# Mutating a nanobody against TsaE

The target is bacterial tRNA threonylcarbamoyladenosine biosynthesis protein TsaE.

Target sequence: MTPFPRQHILPDEAGTMRLGAALAKGARGGDVLCLYGDLGAGKSVLARAYIRALCGADTEVPSPTFTLMQYYEAPKFDIIHADLYRLETLEEIIEIGLEERFDDALTLIEWPQRLGALLPAARLDISLTIDNDGSRLVRLVPHGQSWEGRCEHQ

Starting nanobody, numbered sequentially along the chain: QVQLVESGGGLVQAGGSLRLSCAASGFNISVWRMEWYRQAPGKEREGVALSMPNGHGTRYADSVKGRFTISRDNAKNTVYLQMNSLKPEDTAVYYCNVVRELGRRRFRNYWGQGTQVTVSA

This is the structural model for those sequences.
């Protein structure tokens, strides 16, 4: 139960994969992880590693940019991997049922800005930036009581 | 039990056409979103096309838009992917996919075994 550092400087994409797998060790049903960053920053790489750590290394984890979301079966809860980049309206969120699952599934959300008022108060914000030398800066910002003690103090 | 079986793949020259089929059993496709994906060697699986069940239409990846068409035959419980103007970059194993609710708010992904499409220059 060691708190995660809030900042990570990672040398490459493999570093992003290792971080995703490490974060998965603390996974709980009802967790919402919001992944921020530009295209190519590693959001899908982190999410895929996270999912594979919980569901098995051979799990197929295609990008849900096109399909909006994908489901995965973990032992204690479903995992939802959503990518809201192509979302046009909030009504689409309701139609695919994403909001209804925040209380019991583990949800990984790329482009969470598109949620607007539907963004859960209890969540972990993960911001990824690629520097000019290819290194990655990853910042973790916990929100809500369920995240107390899970990240180091700033 | 749920099963998806893809067919119709093969070797075709660039510019040619193929029609893939996904025969479904164990559920009624008419009420579920049905999707096509593809996976080239050494790459992650990517979405190609999807068909919504409730009249909400279809979506296509930018790389195939205007060339590929997804359709359904509910009477045959089968989904199709018509692929026109094929390019070598379309070479991949193509997979059919559905996500179904199993009750108690649990969902499960179902994949077919895939069908190989090879587009020669």
């Amino acid at each position: 139960m060691t708190p995660f550092p809030r900042q990570h400087i990672l040398p490459d994409e493999a570093g992003t994969m290792r971080l995703g797998a490490a974060l998965a060790k603390g996974a709980r049903g009802g967790d919402v992880l919001c992944l921020y960053g530009d295209l190519g920053a590693g959001k899908s790489v982190l999410a895929r590693a996270y999912i594979r750590a919980l569901c098995g290394a051979d799990t197929e984890v295609p990008s849900p940019t096109f399909t909006l979301m994908q489901y995965y079966e973990a032992p204690k809860f479903d995992i939802i991997h959503a990518d809201l980049y192509r979302l046009e309206t909030l009504e689409e969120i309701i139609e695919i049922g994403l909001e209804e699952r925040f209380d019991d599934a583990l949800t990984l959300i790329e482009w969470p800005q598109r949620l607007g008022a539907l963004l859960p108060a209890a969540r972990l914000d993960i911001s990824l930036t690629i520097d000019n030398d290819g290194s990655r800066l990853v910042r973790l910002v916990p929100h809500g009581q369920s995240w107390e003690g899970r990240c180091e103090h700033q | 039990q749920v099963q998806l079986v893809e067919s119709g793949g093969g070797l075709v020259q660039a510019g040619g056409s193929l029609r893939l089929s996904c025969a479904a059993s164990g559920f009624n496709i008419s009420v579920w979103r049905m999707e096509w994906y593809r996976q080239a060697p050494g790459k992650e699986r990517e979405g190609v096309a999807l068909s919504m069940p409730n009249g909400h239409g279809t979506r296509y990846a930018d790389s195939v838009k205007g060339r590929f068409t997804i359709s359904r035959d509910n009477a045959k419980n089968t989904v199709y992917l018509q692929m026109n103007s094929l390019k070598p970059e379309d070479t991949a194993v193509y997979y059919c996919n559905v996500v179904r609710e199993l009750g108690r708010r649990r969902f499960r992904n179902y994949w077919g075994q895939g069908t190989q499409v090879t587009v020669s220059a």

Every structure and every mutation's effect described here comes from computation, not measurement.

## CDR3 and the nearby framework

What does G47F+R105T+N109Y do? The binder's framework G47 grazes target F66. In CDR3, R105 hydrogen-bonds to the target's E100 and R101 backbone and pairs with its D104, while N109 bonds to target Y71's backbone.

Prediction: The candidate scores far below the starting design, which remains the incumbent. No reliable pose emerges, and any of the three mutations could be responsible.

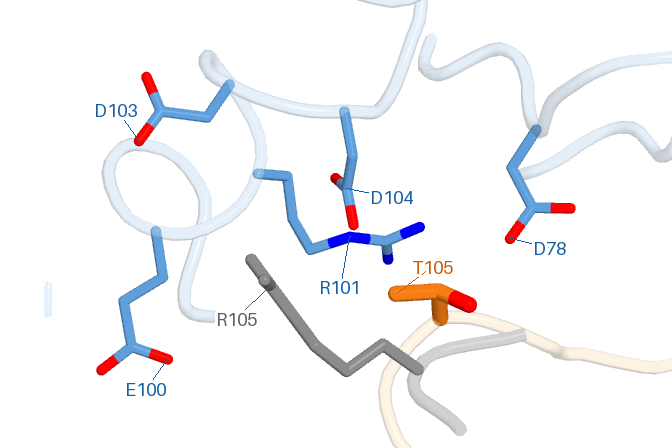
R105T near target E100, R101 and D104, with the old side chain gray, the new one orange and target residues blue. The close-ups each come from a single predicted structure, whose polar contacts are dashed; the text follows the consensus of the predictions, so the two can differ.

How about A49I+R105S? Framework A49 only brushes target F66, and R105 forms a salt bridge with target D104.

Prediction: Predicted affinity holds level, and the incumbent stays. S105 hydrogen-bonds to target D104, while the binder's E101 and R104 gain salt bridges to target R101 and D104, respectively, perhaps compensating for the lost arginine.

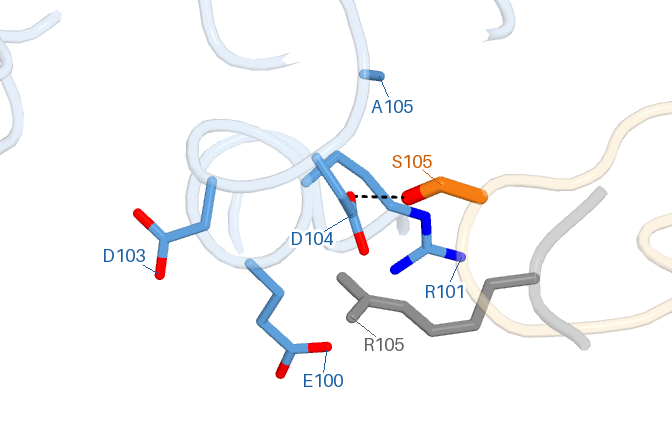
R105S near target E100, R101, D103 and D104.

What follows from V99E+R106G+N109D, all in CDR3? V99 rests against target Y71, and N109 bonds to that residue's backbone. R106 pairs with target D78, lies against F77 and bonds to A74's backbone.

Prediction: This is expected to hurt badly, and no credible complex forms. Removing a positive charge and adding two negative ones probably suits this acidic surface poorly.

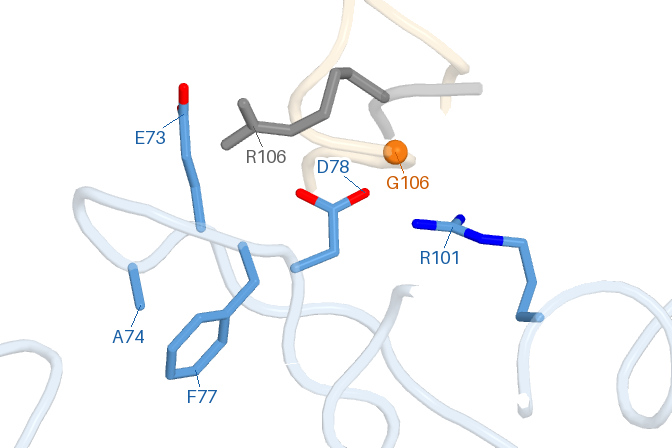
R106G, overlaid on the incumbent's pose, near target A74, F77 and D78.

What happens with V48I+V99Y? Framework V48 skims target F66, and V99 meets the ring of target Y71.

Prediction: The pair underperforms in silico, with no dependable pose. Tyrosine may be too bulky for valine's place, though its effect is not isolated.

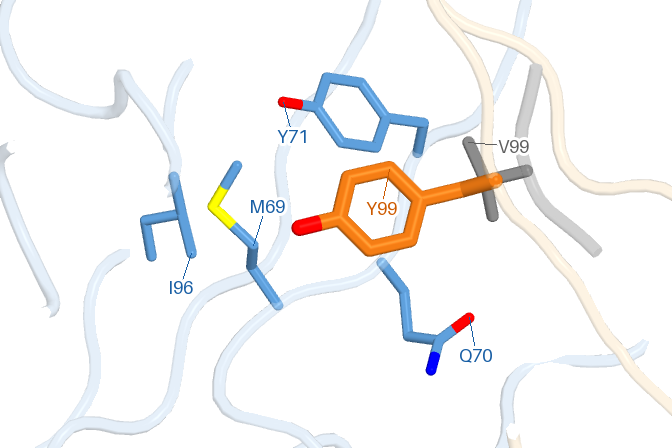
V99Y near target Q70 and Y71.

## CDR3 along the target's strands

How does L102T+F107Y fare? Both lie in CDR3. L102 has no lasting target contact, while F107 leans on target Y71 and bonds through its backbone to target D78.

Prediction: Predicted affinity rises, and this becomes the incumbent. Y107 keeps both interactions and T102 adds none, so the contacts leave the gain unexplained.

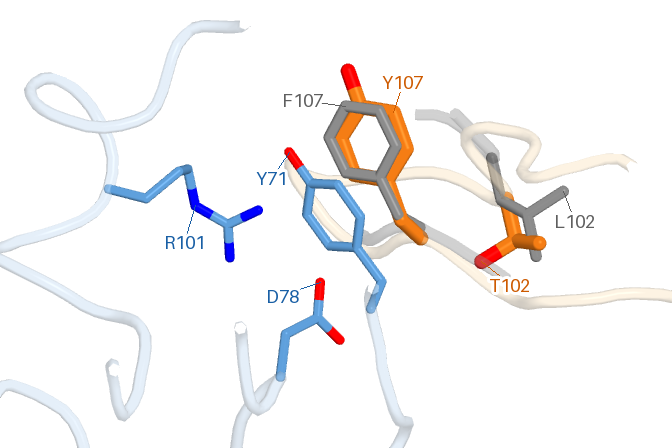
F107Y and L102T, with target Y71, D78 and R101.

What about N97D+R105S+R108F? In CDR3, N97 lightly meets target Q70, R105 pairs with target D103 and D104, and R108 pairs with target E73.

Prediction: It scores far below the incumbent, and its placement is uncertain. Serine at 105 was tolerated earlier, so suspicion falls on the other two mutations or the cumulative loss of positive charge.

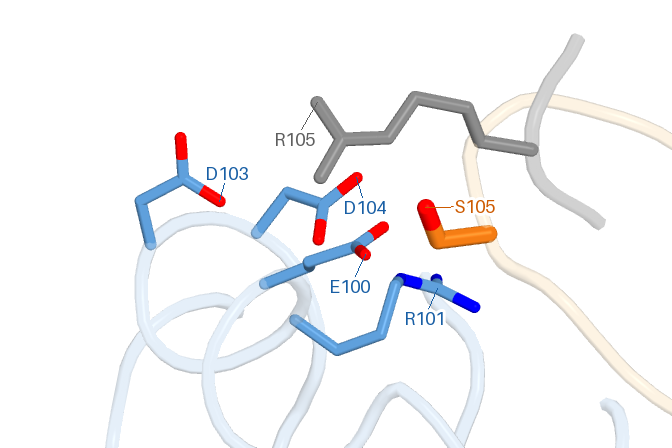
R105S, overlaid on the incumbent's pose, near target D103 and D104.

Where does V99L+R106Y lead? V99 contacts target Y71, while R106 pairs with target D78 and bonds to the backbone of A74 and F77.

Prediction: These mutations are predicted to impair binding severely, leaving no trustworthy pose. Tyrosine cannot replace a salt bridge, and leucine may crowd target Y71.

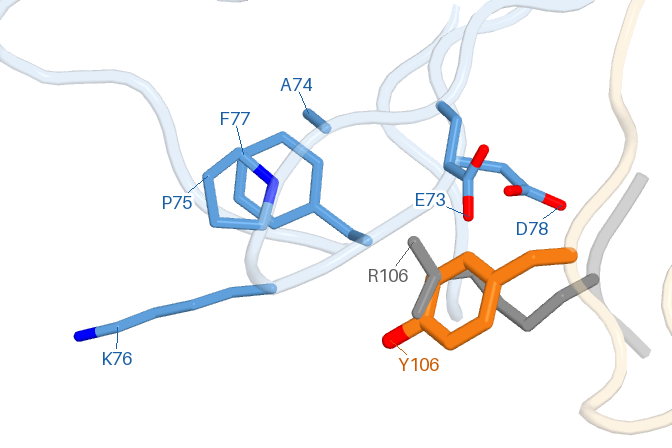
R106Y near target A74, F77 and D78.

And R106G+Y107H? Both old residues engage target D78, and Y107 also lies against target Y71.

Prediction: Predicted affinity falls sharply, without a settled pose. Glycine removes the charge pairing, and histidine probably offers Y71 a smaller, more polar partner.

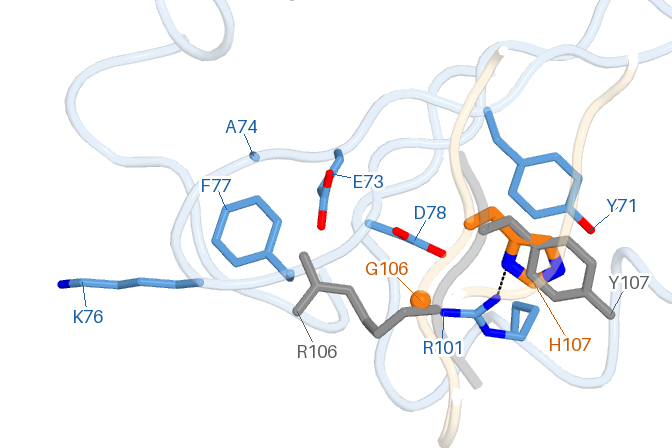
Y107H and R106G near target Y71, F77 and D78.

## Around the target's F66 loop

What does V48L+M52E bring? V48 sits at the margin of target F66, and M52, in CDR2, makes no steady target contact.

Prediction: The candidate scores far above the incumbent and replaces it. L48 remains marginal, and E52 has no consistent partner. Binder W111 gains contact with target E60, while binder E35 and R59 lose their links to target Q70 and E92. These shifts hardly explain so large a gain, which may arise within the nanobody itself.

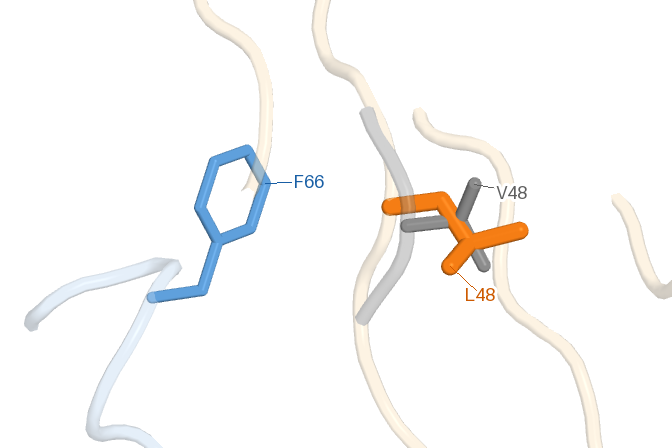
V48L beside target F66.

What comes of L50F+Y107D? L50, in CDR2, nestles against target F66, and Y107 against target Y71.

Prediction: The combination is expected to hurt greatly, and no convincing pose appears. Aspartate gives up the ring and brings negative charge near target D78, while phenylalanine may overfill position 50.

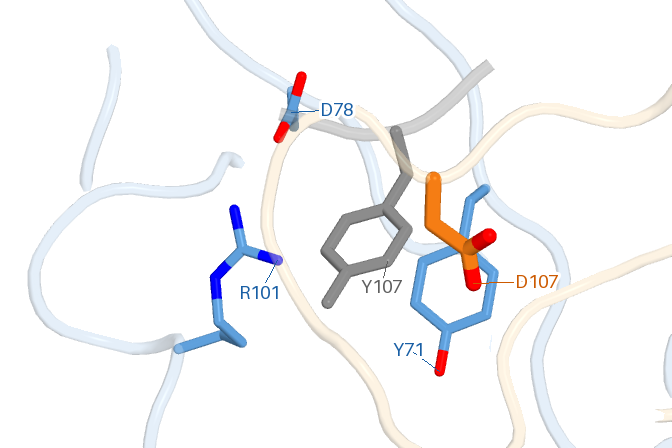
Y107D near target Y71, D78 and R101.

What is the effect of G47R+A49G? Both small framework residues make only glancing contact with target F66.

Prediction: It underperforms heavily in silico, with no reliable placement. As with phenylalanine earlier, position 47 may lack room for a side chain, and glycine at 49 could loosen the strand.

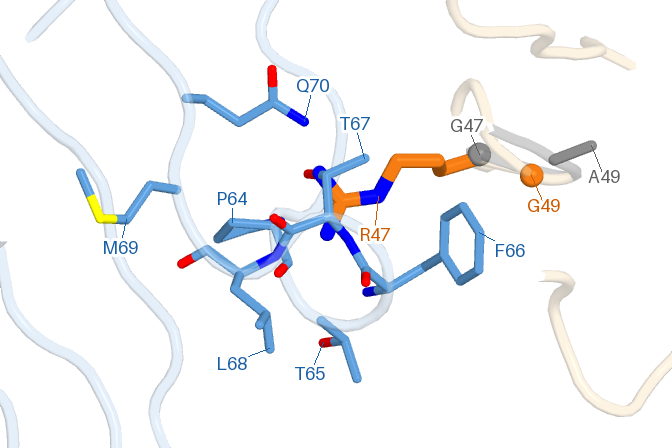
G47R and A49G, overlaid on the incumbent's pose, near target F66 and T67.

How does L48G+V99P+R105G compare? L48 brushes target F66, V99 contacts target Y71, and R105 pairs with target D103 and D104.

Prediction: This scores below the incumbent. P99 loses steady contact, G105 merely grazes target D78, and binder R59 no longer rests on target F66. Thinner contact across several patches probably accounts for the decline.

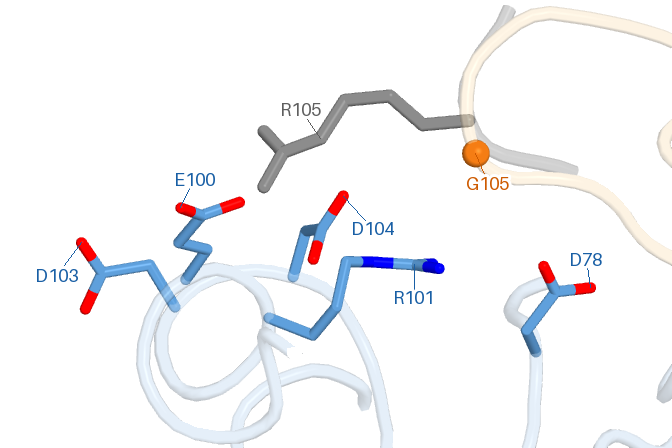
R105G near target D78, D103 and D104.

What about G47V+L50Y+R105E? G47 and L50 border target F66, while R105 faces target D103 and D104.

Prediction: Predicted affinity drops steeply, and the pose is unresolved. Glutamate likely repels the two aspartates, and the added bulk near F66 may also count.

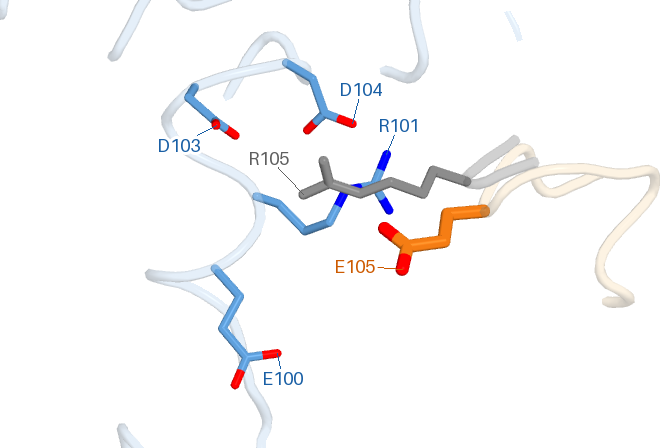
R105E near target E100, D103 and D104.

What does L50I+E101P+N109T do? L50 lies against target F66, the binder's CDR3 residue E101 has no stable partner, and N109 bonds to target Y71's backbone.

Prediction: The trio is predicted to improve binding and becomes the incumbent. I50 touches both target F66 and T67, and T109 keeps the backbone bond. Binder Y37 reaches target T67 and binder T102 meets target E73, although binder D62 loses its salt bridge to target R86. P101 has no steady contact but may stiffen CDR3. No single mutation can take the credit.

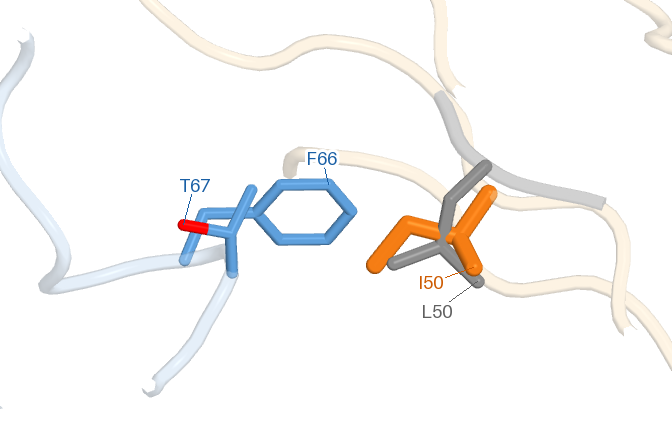
L50I beside target F66 and T67.

## CDR3 from target Y71 to D78

How does L48F+T102I+R106Y fare? L48 skims target F66, T102 hydrogen-bonds to target E73, and R106 pairs with target D78.

Prediction: It scores far below the incumbent. F48 stays peripheral, and I102 loses the hydrogen bond. Y106 lies against target K76, F77 and D78 and bonds to K76's backbone, but these contacts apparently cannot make up for the lost salt bridge and E73 bond.

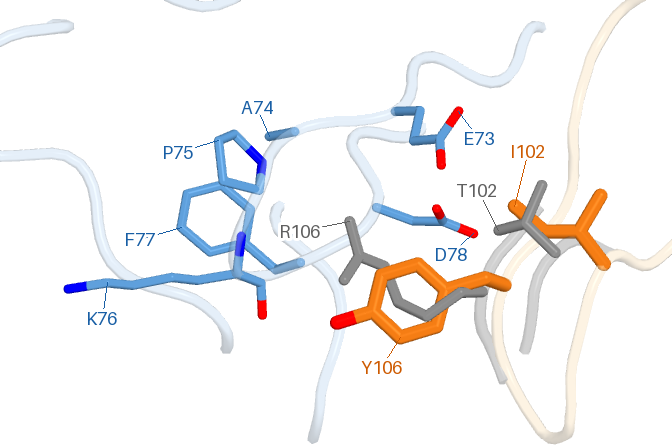
R106Y and T102I near target E73, K76, F77 and D78.

What happens with R106N+Y107I? R106 engages target A74, F77 and D78, while Y107 engages target Y71 and D78.

Prediction: This is expected to hurt substantially. I107 preserves tyrosine's contacts, but N106 only grazes target E73 and D78, and binder T102 loses its hold on E73. Losing the arginine is the likelier cause.

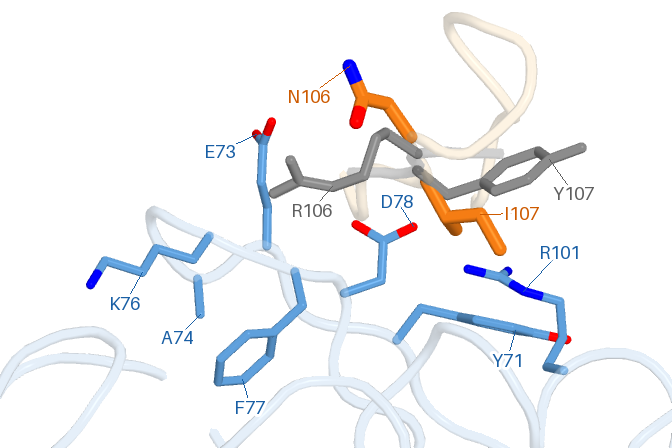
Y107I and R106N near target Y71, E73 and D78.

## What TsaE wants from a binder

The best design carries V48L+L50I+M52E+E101P+L102T+F107Y+N109T. It scores far above the start, with a confidently modelled interface.

Final sequence: QVQLVESGGGLVQAGGSLRLSCAASGFNISVWRMEWYRQAPGKEREGLAISEPNGHGTRYADSVKGRFTISRDNAKNTVYLQMNSLKPEDTAVYYCNVVRPTGRRRYRTYWGQGTQVTVSA

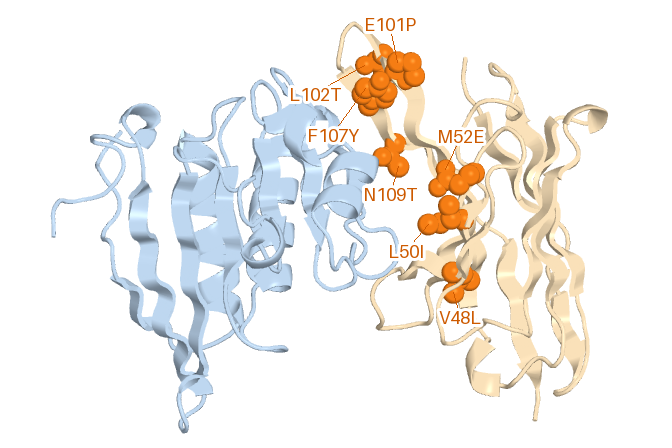
The final complex, with the target pale blue, the binder pale orange and mutated side chains as orange spheres.

The predictions favor a positively charged CDR3 against the target's acidic residues: binder R106 at D78, R108 at E73, and R105 at D103 and D104. Every candidate lacking R106 fares far worse, though each carries other mutations too. Position 105 can tolerate serine.

At target Y71, they favor compact valine at binder position 99, tyrosine or phenylalanine at 107, and threonine or asparagine at 109 to bond with the backbone. Threonine at 102 adds a hydrogen bond to target E73.

At target F66 and T67, they favor glycine at binder position 47 and an aliphatic side chain at 50. The largest predicted gain comes from L48 with E52, despite little direct contact. Framework Y37 and W111 cover target P62, while framework E44 and R45 pair with target R48 and E60.

The changes to avoid, judging from combined mutations, are new acidic residues on CDR3's contact face, any side chain at 47, aromatics at 50 and replacements for V99.